# Designing a minibinder for a Providencia aminotransferase

The target is an aminotransferase class I/II-fold pyridoxal phosphate-dependent enzyme from Providencia, possibly one domain of it.

Target sequence: MKLAQENDGVILINPDNPSGNFIPYKDLLELINWFKANKKTFIVDESFVDFAENGLDSTLMKEEILNLYSGLIVIKSISKSYGVPGIRLGVIASSNTELISLIKKSIPVWNINSLGEFFFQIIGKYEKVYASACKQIITERNSLFDALSKNKLLTPIKSQANYILCKVSLISSKELIEILCTEYNILAKDCAEKKGFDNQPYIRLAVRDSVDNQHLIDSLLEIESKVK

Starting binder: MRPSVEDLRDLLDDDHPELREFLRFLEREFGIPFAHVFLGEDPRDNAARLAEAVAEEDRRPPPSFLIVSFSPFPSRRFSVRRR

In silico complex, binder last:
Amino acid sequence: MKLAQENDGVILINPDNPSGNFIPYKDLLELINWFKANKKTFIVDESFVDFAENGLDSTLMKEEILNLYSGLIVIKSISKSYGVPGIRLGVIASSNTELISLIKKSIPVWNINSLGEFFFQIIGKYEKVYASACKQIITERNSLFDALSKNKLLTPIKSQANYILCKVSLISSKELIEILCTEYNILAKDCAEKKGFDNQPYIRLAVRDSVDNQHLIDSLLEIESKVK
Amino acid sequence: MRPSVEDLRDLLDDDHPELREFLRFLEREFGIPFAHVFLGEDPRDNAARLAEAVAEEDRRPPPSFLIVSFSPFPSRRFSVRRR
């Protein structure tokens, strides 16, 4: 069996990892029509979409959107959104029932359905609390971005995810990661050795609650004061 | 024989386990080659830039599934090679 007319396709992570770059919902709808017209498979990972502005209302994980094109496949890791440690939960959704049936035979370790029914059941029970938590992350992201922009060690990049990609200046990204971990108990991801980063000194910083974010801000100010 | 998904592990790290398993499924069932494009900073519409990258990829036989990322540096392309 051949996927989507034996043609190529695109795999998009949106919001992007690690940059946090985001293609807005309106533009995604235009892209779906474009991929349909060109008979190309369109695979979208939305693992971080709930942290984008209006992301809870603008997901592609909707029956009416999935039905626009059987070549649209939407993937979402639920564990990231609900913070349930040790549980691997994810959804692959598509209106292509033949493909979903084949996936179910081949990938038995997590829930797969054409309409995301398990995801809907969980969200329905905790909808207000979860939506409030997402709004708080968006507020905290904006505050953290502003603080990071004022630190001479960092140049943050605008993000629609719950992380911020930063270029590191004056010291190496490896050195900054080590200091944050060993002296301040802060875990951050060194992106320099990732494929496509060409050893450019980038790190990814998580957006957390206000207490954790303030600790990160204060730690970075102290590190900045020690760098000549 | 090494799985070609290992060549993408840096992109897909532990943040996207479902996507990684789906890419393994695609590789196993269809033998599809992958390419990875980083789209650099550009003030233009990101959707238009994605469509342009796909059109350029169509000019490259054989066709690939194109993984698209956005980056703060100039655009570049990587292929996942098979032996």

Every structure and outcome here is a computed prediction, with no laboratory measurement behind it.

## The Pro72 loop and the third helix

Q: The binder's Pro72 rests against target Ile157 and Tyr202. How does the P72D mutant compare with its parent, the starting design?

A: Its predicted binding falls far short, and it cannot be placed reliably on the target. A charge probably suits this hydrophobic patch poorly, and the loop may miss proline's rigidity.

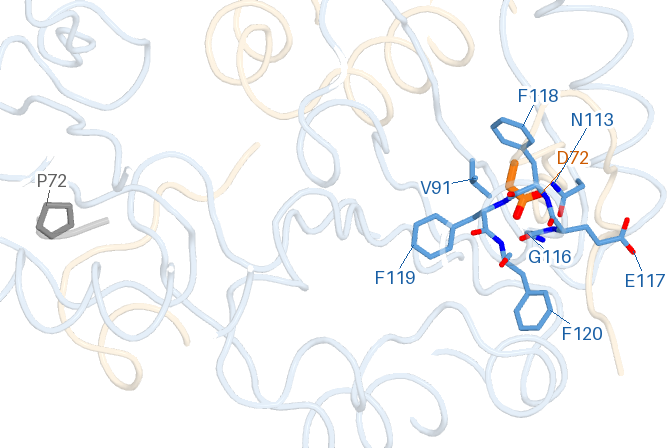
P72D overlaid on the parent's pose, with the old side chain gray, the new one orange, and target residues including Val91, Asn113 and Phe118 blue. The close-ups each come from a single predicted structure, whose polar contacts are dashed; the text follows the consensus of the predictions, so the two can differ.

Q: Ala51, in the binder's third helix, touches target Trp34. Does A51I strengthen, weaken or preserve binding?

A: It strengthens binding, by this prediction. Ile51 keeps Trp34 and also reaches target Leu31, so the larger side chain likely covers more of the hydrophobic surface. This mutant becomes the parent.

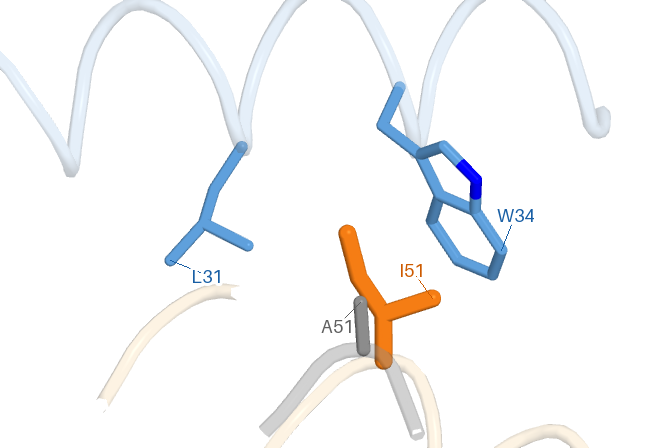
A51I beside target Leu31 and Trp34.

Q: One turn along, binder Val54 contacts target Trp34 and Lys40. Which binds more strongly, V54E or the parent?

A: The parent, by a wide predicted margin. Glu54 forms a salt bridge with Lys40, but also lies against target Val10 and Trp34 and near Asp8. Nonpolar surroundings and a nearby negative charge probably outweigh the bridge.

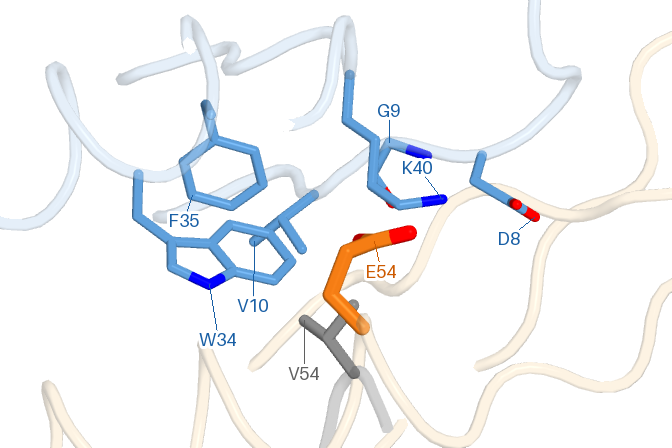
V54E among target Asp8, Val10, Trp34 and Lys40.

## The strands and neighbouring helices

Q: In the binder's second strand, Phe65 touches target Asp8, Gly9, Ile11, Thr41 and Ile43, while Leu66 makes backbone hydrogen bonds with Gly9 and Ile11. Is F65L with L66F a gain, a loss or a wash?

A: A predicted loss. Leu65 gives up Asp8 and Ile43, while Phe66 meets Asp8 and keeps the backbone bonds. Thinner coverage at position 65 could be responsible, but the two mutations cannot be separated.

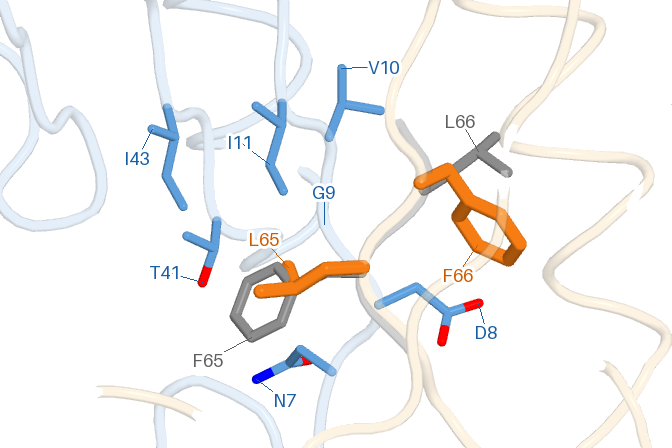
F65L and L66F near target Asp8, Gly9, Ile11 and Ile43.

Q: Binder Ile51 lies on target Leu31 and Trp34, and Arg76, in the third strand, grazes target Asp198. How does I51S with R76K compare with the parent?

A: It falls short in predicted affinity. Lys76 forms a salt bridge with Asp198 and a hydrogen bond to target Gly196's backbone, but Ser51 makes no lasting contact. Since isoleucine also beats alanine here, lost hydrophobic contact is the likelier cause.

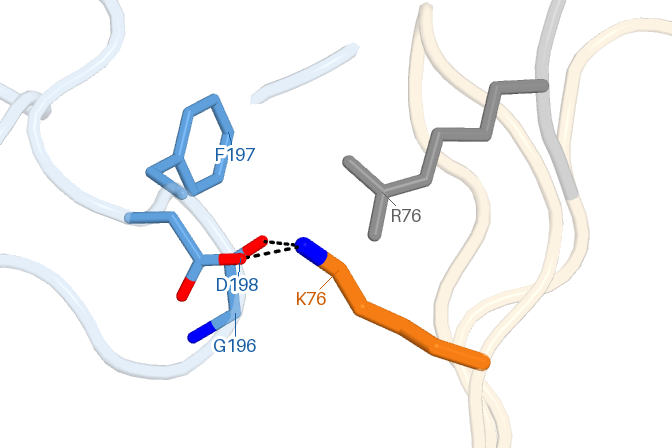
R76K near target Gly196, Phe197 and Asp198, with the parent overlaid on the new pose.

Q: Binder Asp58, in the third helix, pairs with target Lys40 but sits near Asp8. Does D58W, together with R76K beside target Asp198, strengthen, weaken or preserve binding?

A: It preserves binding, by this estimate. Trp58 spreads over target Asp8, Gly9, Trp34, Phe35 and Lys40, and Lys76 again bridges to Asp198. The new surface may only repay the lost Lys40 salt bridge. The parent stays.

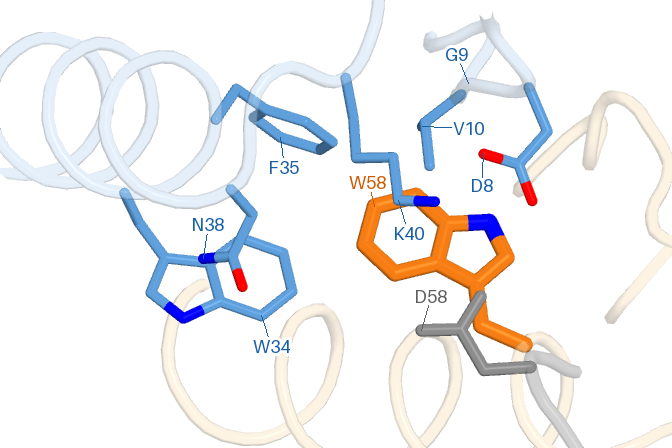
D58W among target Asp8, Gly9, Trp34, Phe35 and Lys40.

Q: Glu21, in the binder's second helix, only brushes target Ile107 and Trp110. Which ranks higher, E21K or the parent?

A: Neither; their predicted affinities look equivalent, so the parent stays. Lys21 lies against Trp110, and tolerance of either charge suggests a peripheral position.

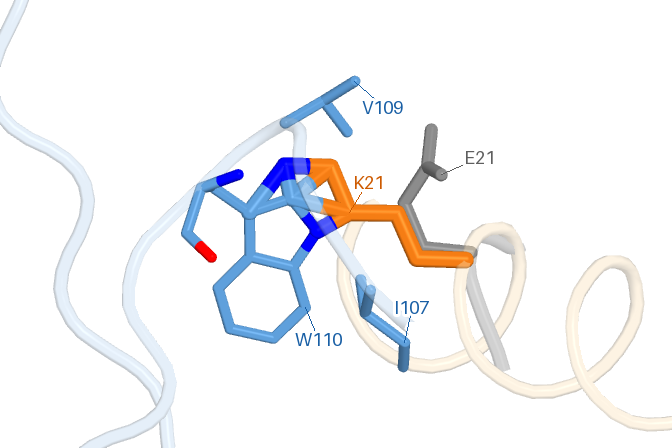
E21K near target Ile107, Val109 and Trp110.

Q: Asp7, in the binder's first helix, skims target Lys195, and Leu66 bonds through its backbone to target Gly9 and Ile11. Is D7N with L66R a gain, a loss or a wash?

A: A large predicted loss. Asn7 has no stable contact, while Arg66 keeps the backbone bonds and adds a salt bridge with target Asp8. These contacts do not explain the drop, and either mutation could contribute.

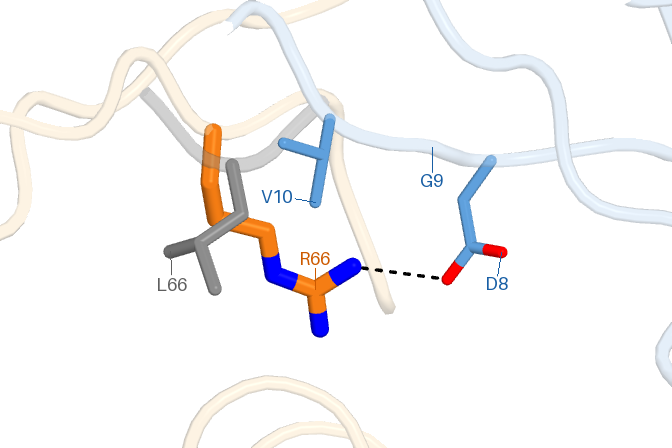
L66R beside target Asp8, Gly9 and Val10.

## The hydrophobic faces of the second and third helices

Q: Binder Phe30 touches target Met1, Leu3 and Leu102, and binder Leu50 nestles among target Val10, Leu12, Leu31 and Phe35. How does F30R with L50W compare with the parent?

A: It is predicted to bind far less well, with no dependable arrangement on the target. Arginine brings charge to a nonpolar patch and tryptophan may overfill its pocket; either could be enough.

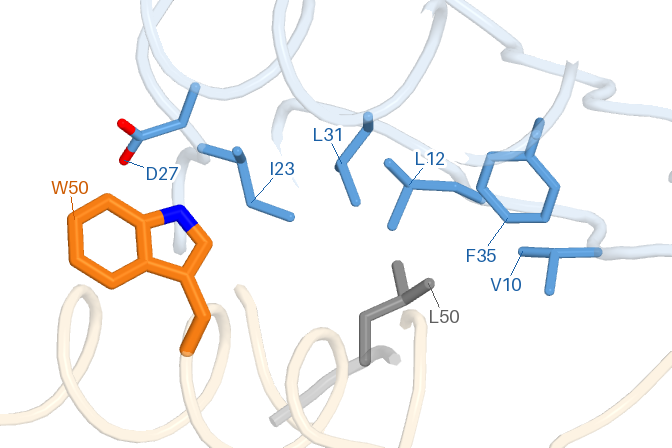
L50W overlaid on the parent's pose, among target Val10, Leu12, Leu31 and Phe35.

Q: Binder Asp10 makes a backbone hydrogen bond with target Lys194. Does D10Q, combined with L50Y in Leu50's hydrophobic pocket, strengthen, weaken or preserve binding?

A: It weakens predicted binding greatly, again leaving the binder's placement uncertain. Both mutants with an aromatic at position 50 fare badly, which suggests limited room, although each carries another mutation.

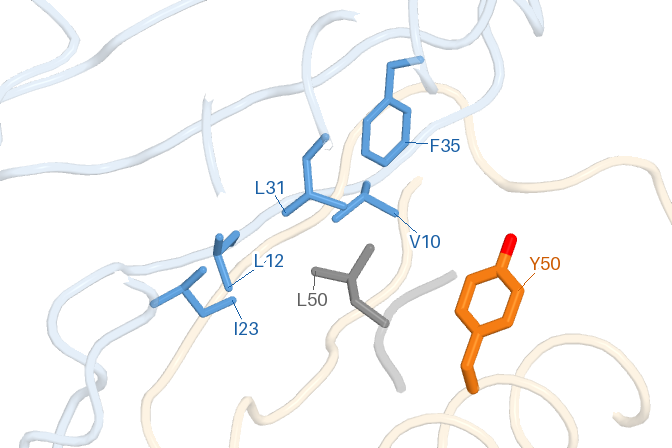
L50Y overlaid on the parent's pose, near target Val10, Leu12, Leu31 and Phe35.

Q: In the binder's second helix, Leu19 contacts target Ile11, Ile13, Asp45 and Ile75, and Phe22 contacts target Ile43, Ile73, Ile75, Ile92 and Ile103. Which binds more strongly, L19I with F22Y or the parent?

A: The parent, in the prediction. Ile19 loses Ile75, and Tyr22 loses Ile73 and Ile92. This isoleucine-rich surface may dislike the added hydroxyl, the shifted branch point, or both.

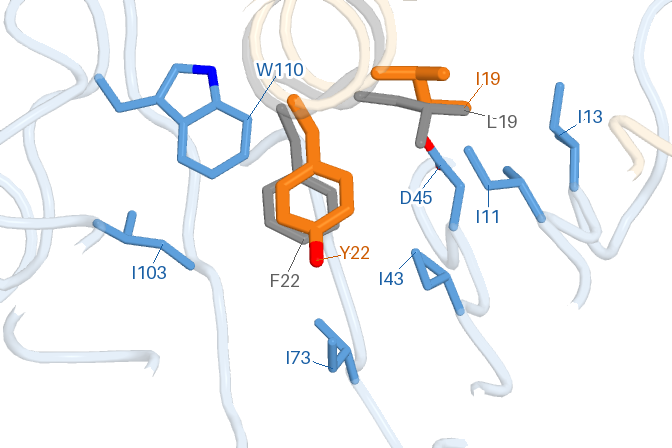
F22Y and L19I among target Ile11, Ile13, Ile43, Ile73 and Ile103.

## Loops and edges of the interface

Q: Glu41, in a binder loop, has no persistent target contact, and binder Val54 touches target Trp34 and Lys40. Is E41L with V54A a gain, a loss or a wash?

A: A predicted gain. Leu41 reaches target Ser19, Asn21 and Ile157, while Ala54 keeps only Trp34. Leucine's new contacts are a plausible reason, though neither mutation is tested alone. Both carry forward in the new parent.

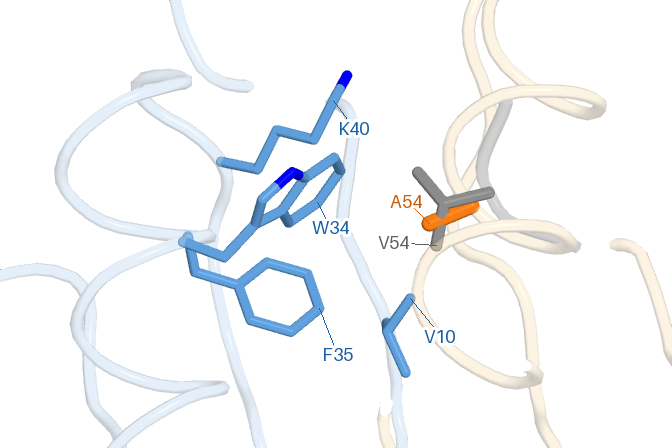
V54A near target Val10, Trp34, Phe35 and Lys40.

Q: Binder Asp7 now makes no regular contact, and Phe78, in the third strand, lies over target Lys195 and Gly196. How does D7E with F78V compare with the parent?

A: It matches the parent closely in predicted affinity and is not kept. Neither Glu7 nor Val78 holds on to the target, so the ring's contact probably contributes little.

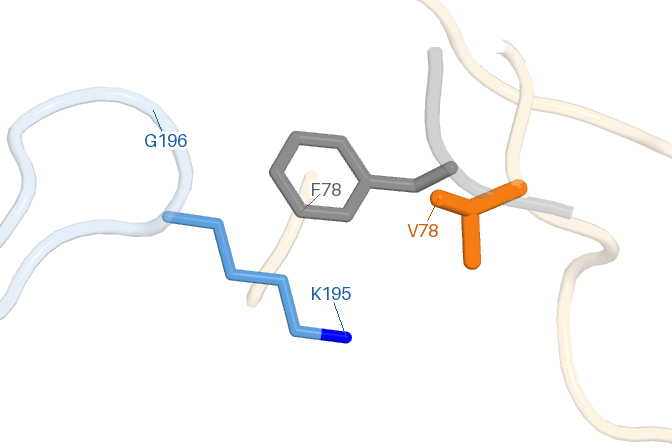
F78V beside target Lys195 and Gly196.

Q: Ser69, in the binder's second strand, makes glancing contact with target Asp16. Does S69T strengthen, weaken or preserve binding?

A: It preserves binding, as modelled, and the parent stays. Thr69 touches Asp16 just as lightly, so the extra methyl group apparently finds little to do.

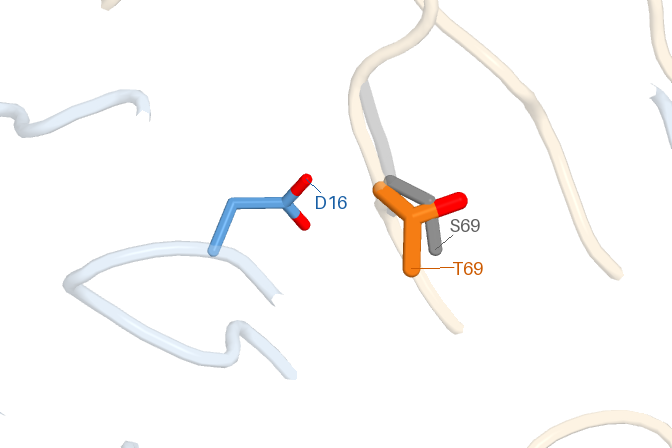
S69T beside target Asp16.

Q: Binder Leu11 leans on target Lys195, and Leu50 sits among target Val10, Leu12, Leu31 and Phe35. Which ranks higher, L11H with L50I or the parent?

A: Neither is predicted to be stronger, so the parent remains. His11 makes a backbone hydrogen bond with target Lys194, and Ile50 retains Leu12 and Leu31. The pocket seems to accept another aliphatic side chain of leucine's size.

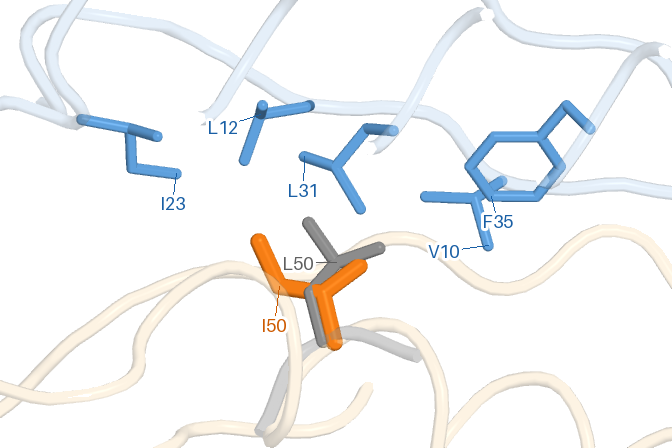
L50I among target Val10, Leu12, Leu31 and Phe35.

Q: Binder Val68 pairs its backbone with target Ile11, and Pro72 now rests on target Phe197 and Tyr202. Is V68K with P72R a gain, a loss or a wash?

A: A large predicted loss, with no trustworthy model of the complex. The result fits the idea from P72D that position 72 resists charge or needs proline, but Lys68 could also disturb the strand pairing.

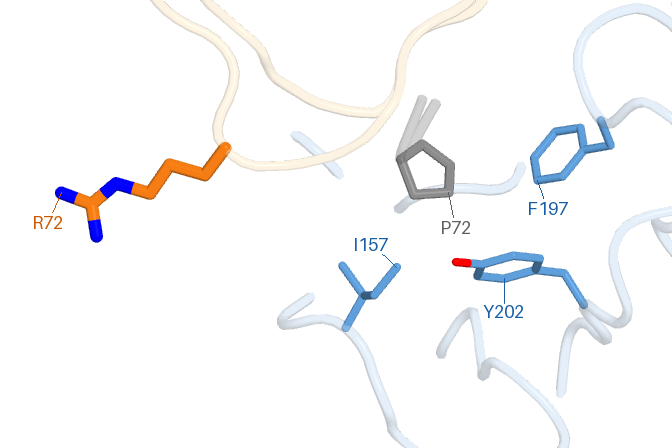
P72R overlaid on the parent's pose, near target Ile157, Phe197 and Tyr202.

## The whole interface

The best design carries E41L, A51I and V54A. It has a confidently modelled interface and is predicted to bind far better than the starting design.

Final binder: MRPSVEDLRDLLDDDHPELREFLRFLEREFGIPFAHVFLGLDPRDNAARLIEAAAEEDRRPPPSFLIVSFSPFPSRRFSVRRR

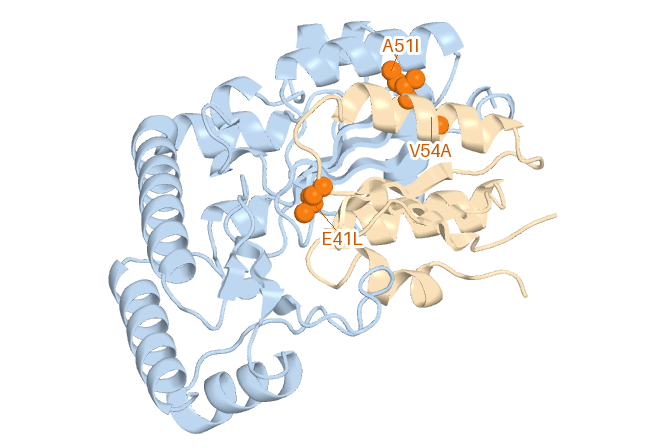
The final complex, with the target pale blue, the binder pale orange and the mutated side chains as orange spheres.

The predictions favor a binder that pairs a strand with the target and surrounds it with well-fitted hydrophobic side chains. Binder residues 66 and 68 supply backbone bonds to target Gly9 and Ile11. Nearby, binder Leu19, Phe22 and Phe65 cover an isoleucine-rich surface and are best retained, though each is changed only in a double mutant.

On the third helix, the predictions favor leucine or isoleucine at 50, isoleucine at 51 against target Leu31 and Trp34, and a small nonpolar residue at 54. In the binder's loops, they favor proline at 72 against target Tyr202, and leucine at 41, tested only alongside Ala54. Binder Asp13 and Asp15 form salt bridges with the target's Lys80, Lys189, Lys194 and Arg204 cluster, but their importance is untested.

Binder positions 21, 58, 69, 76 and 78 appear tolerant of the substitutions tried. The predictions argue against acidic residues at 54 and 72 and, less directly, against aromatics at 50, serine at 51 and basic residues at 30, 66, 68 and 72. They favor hydrophobic fit over adding a salt bridge at its expense.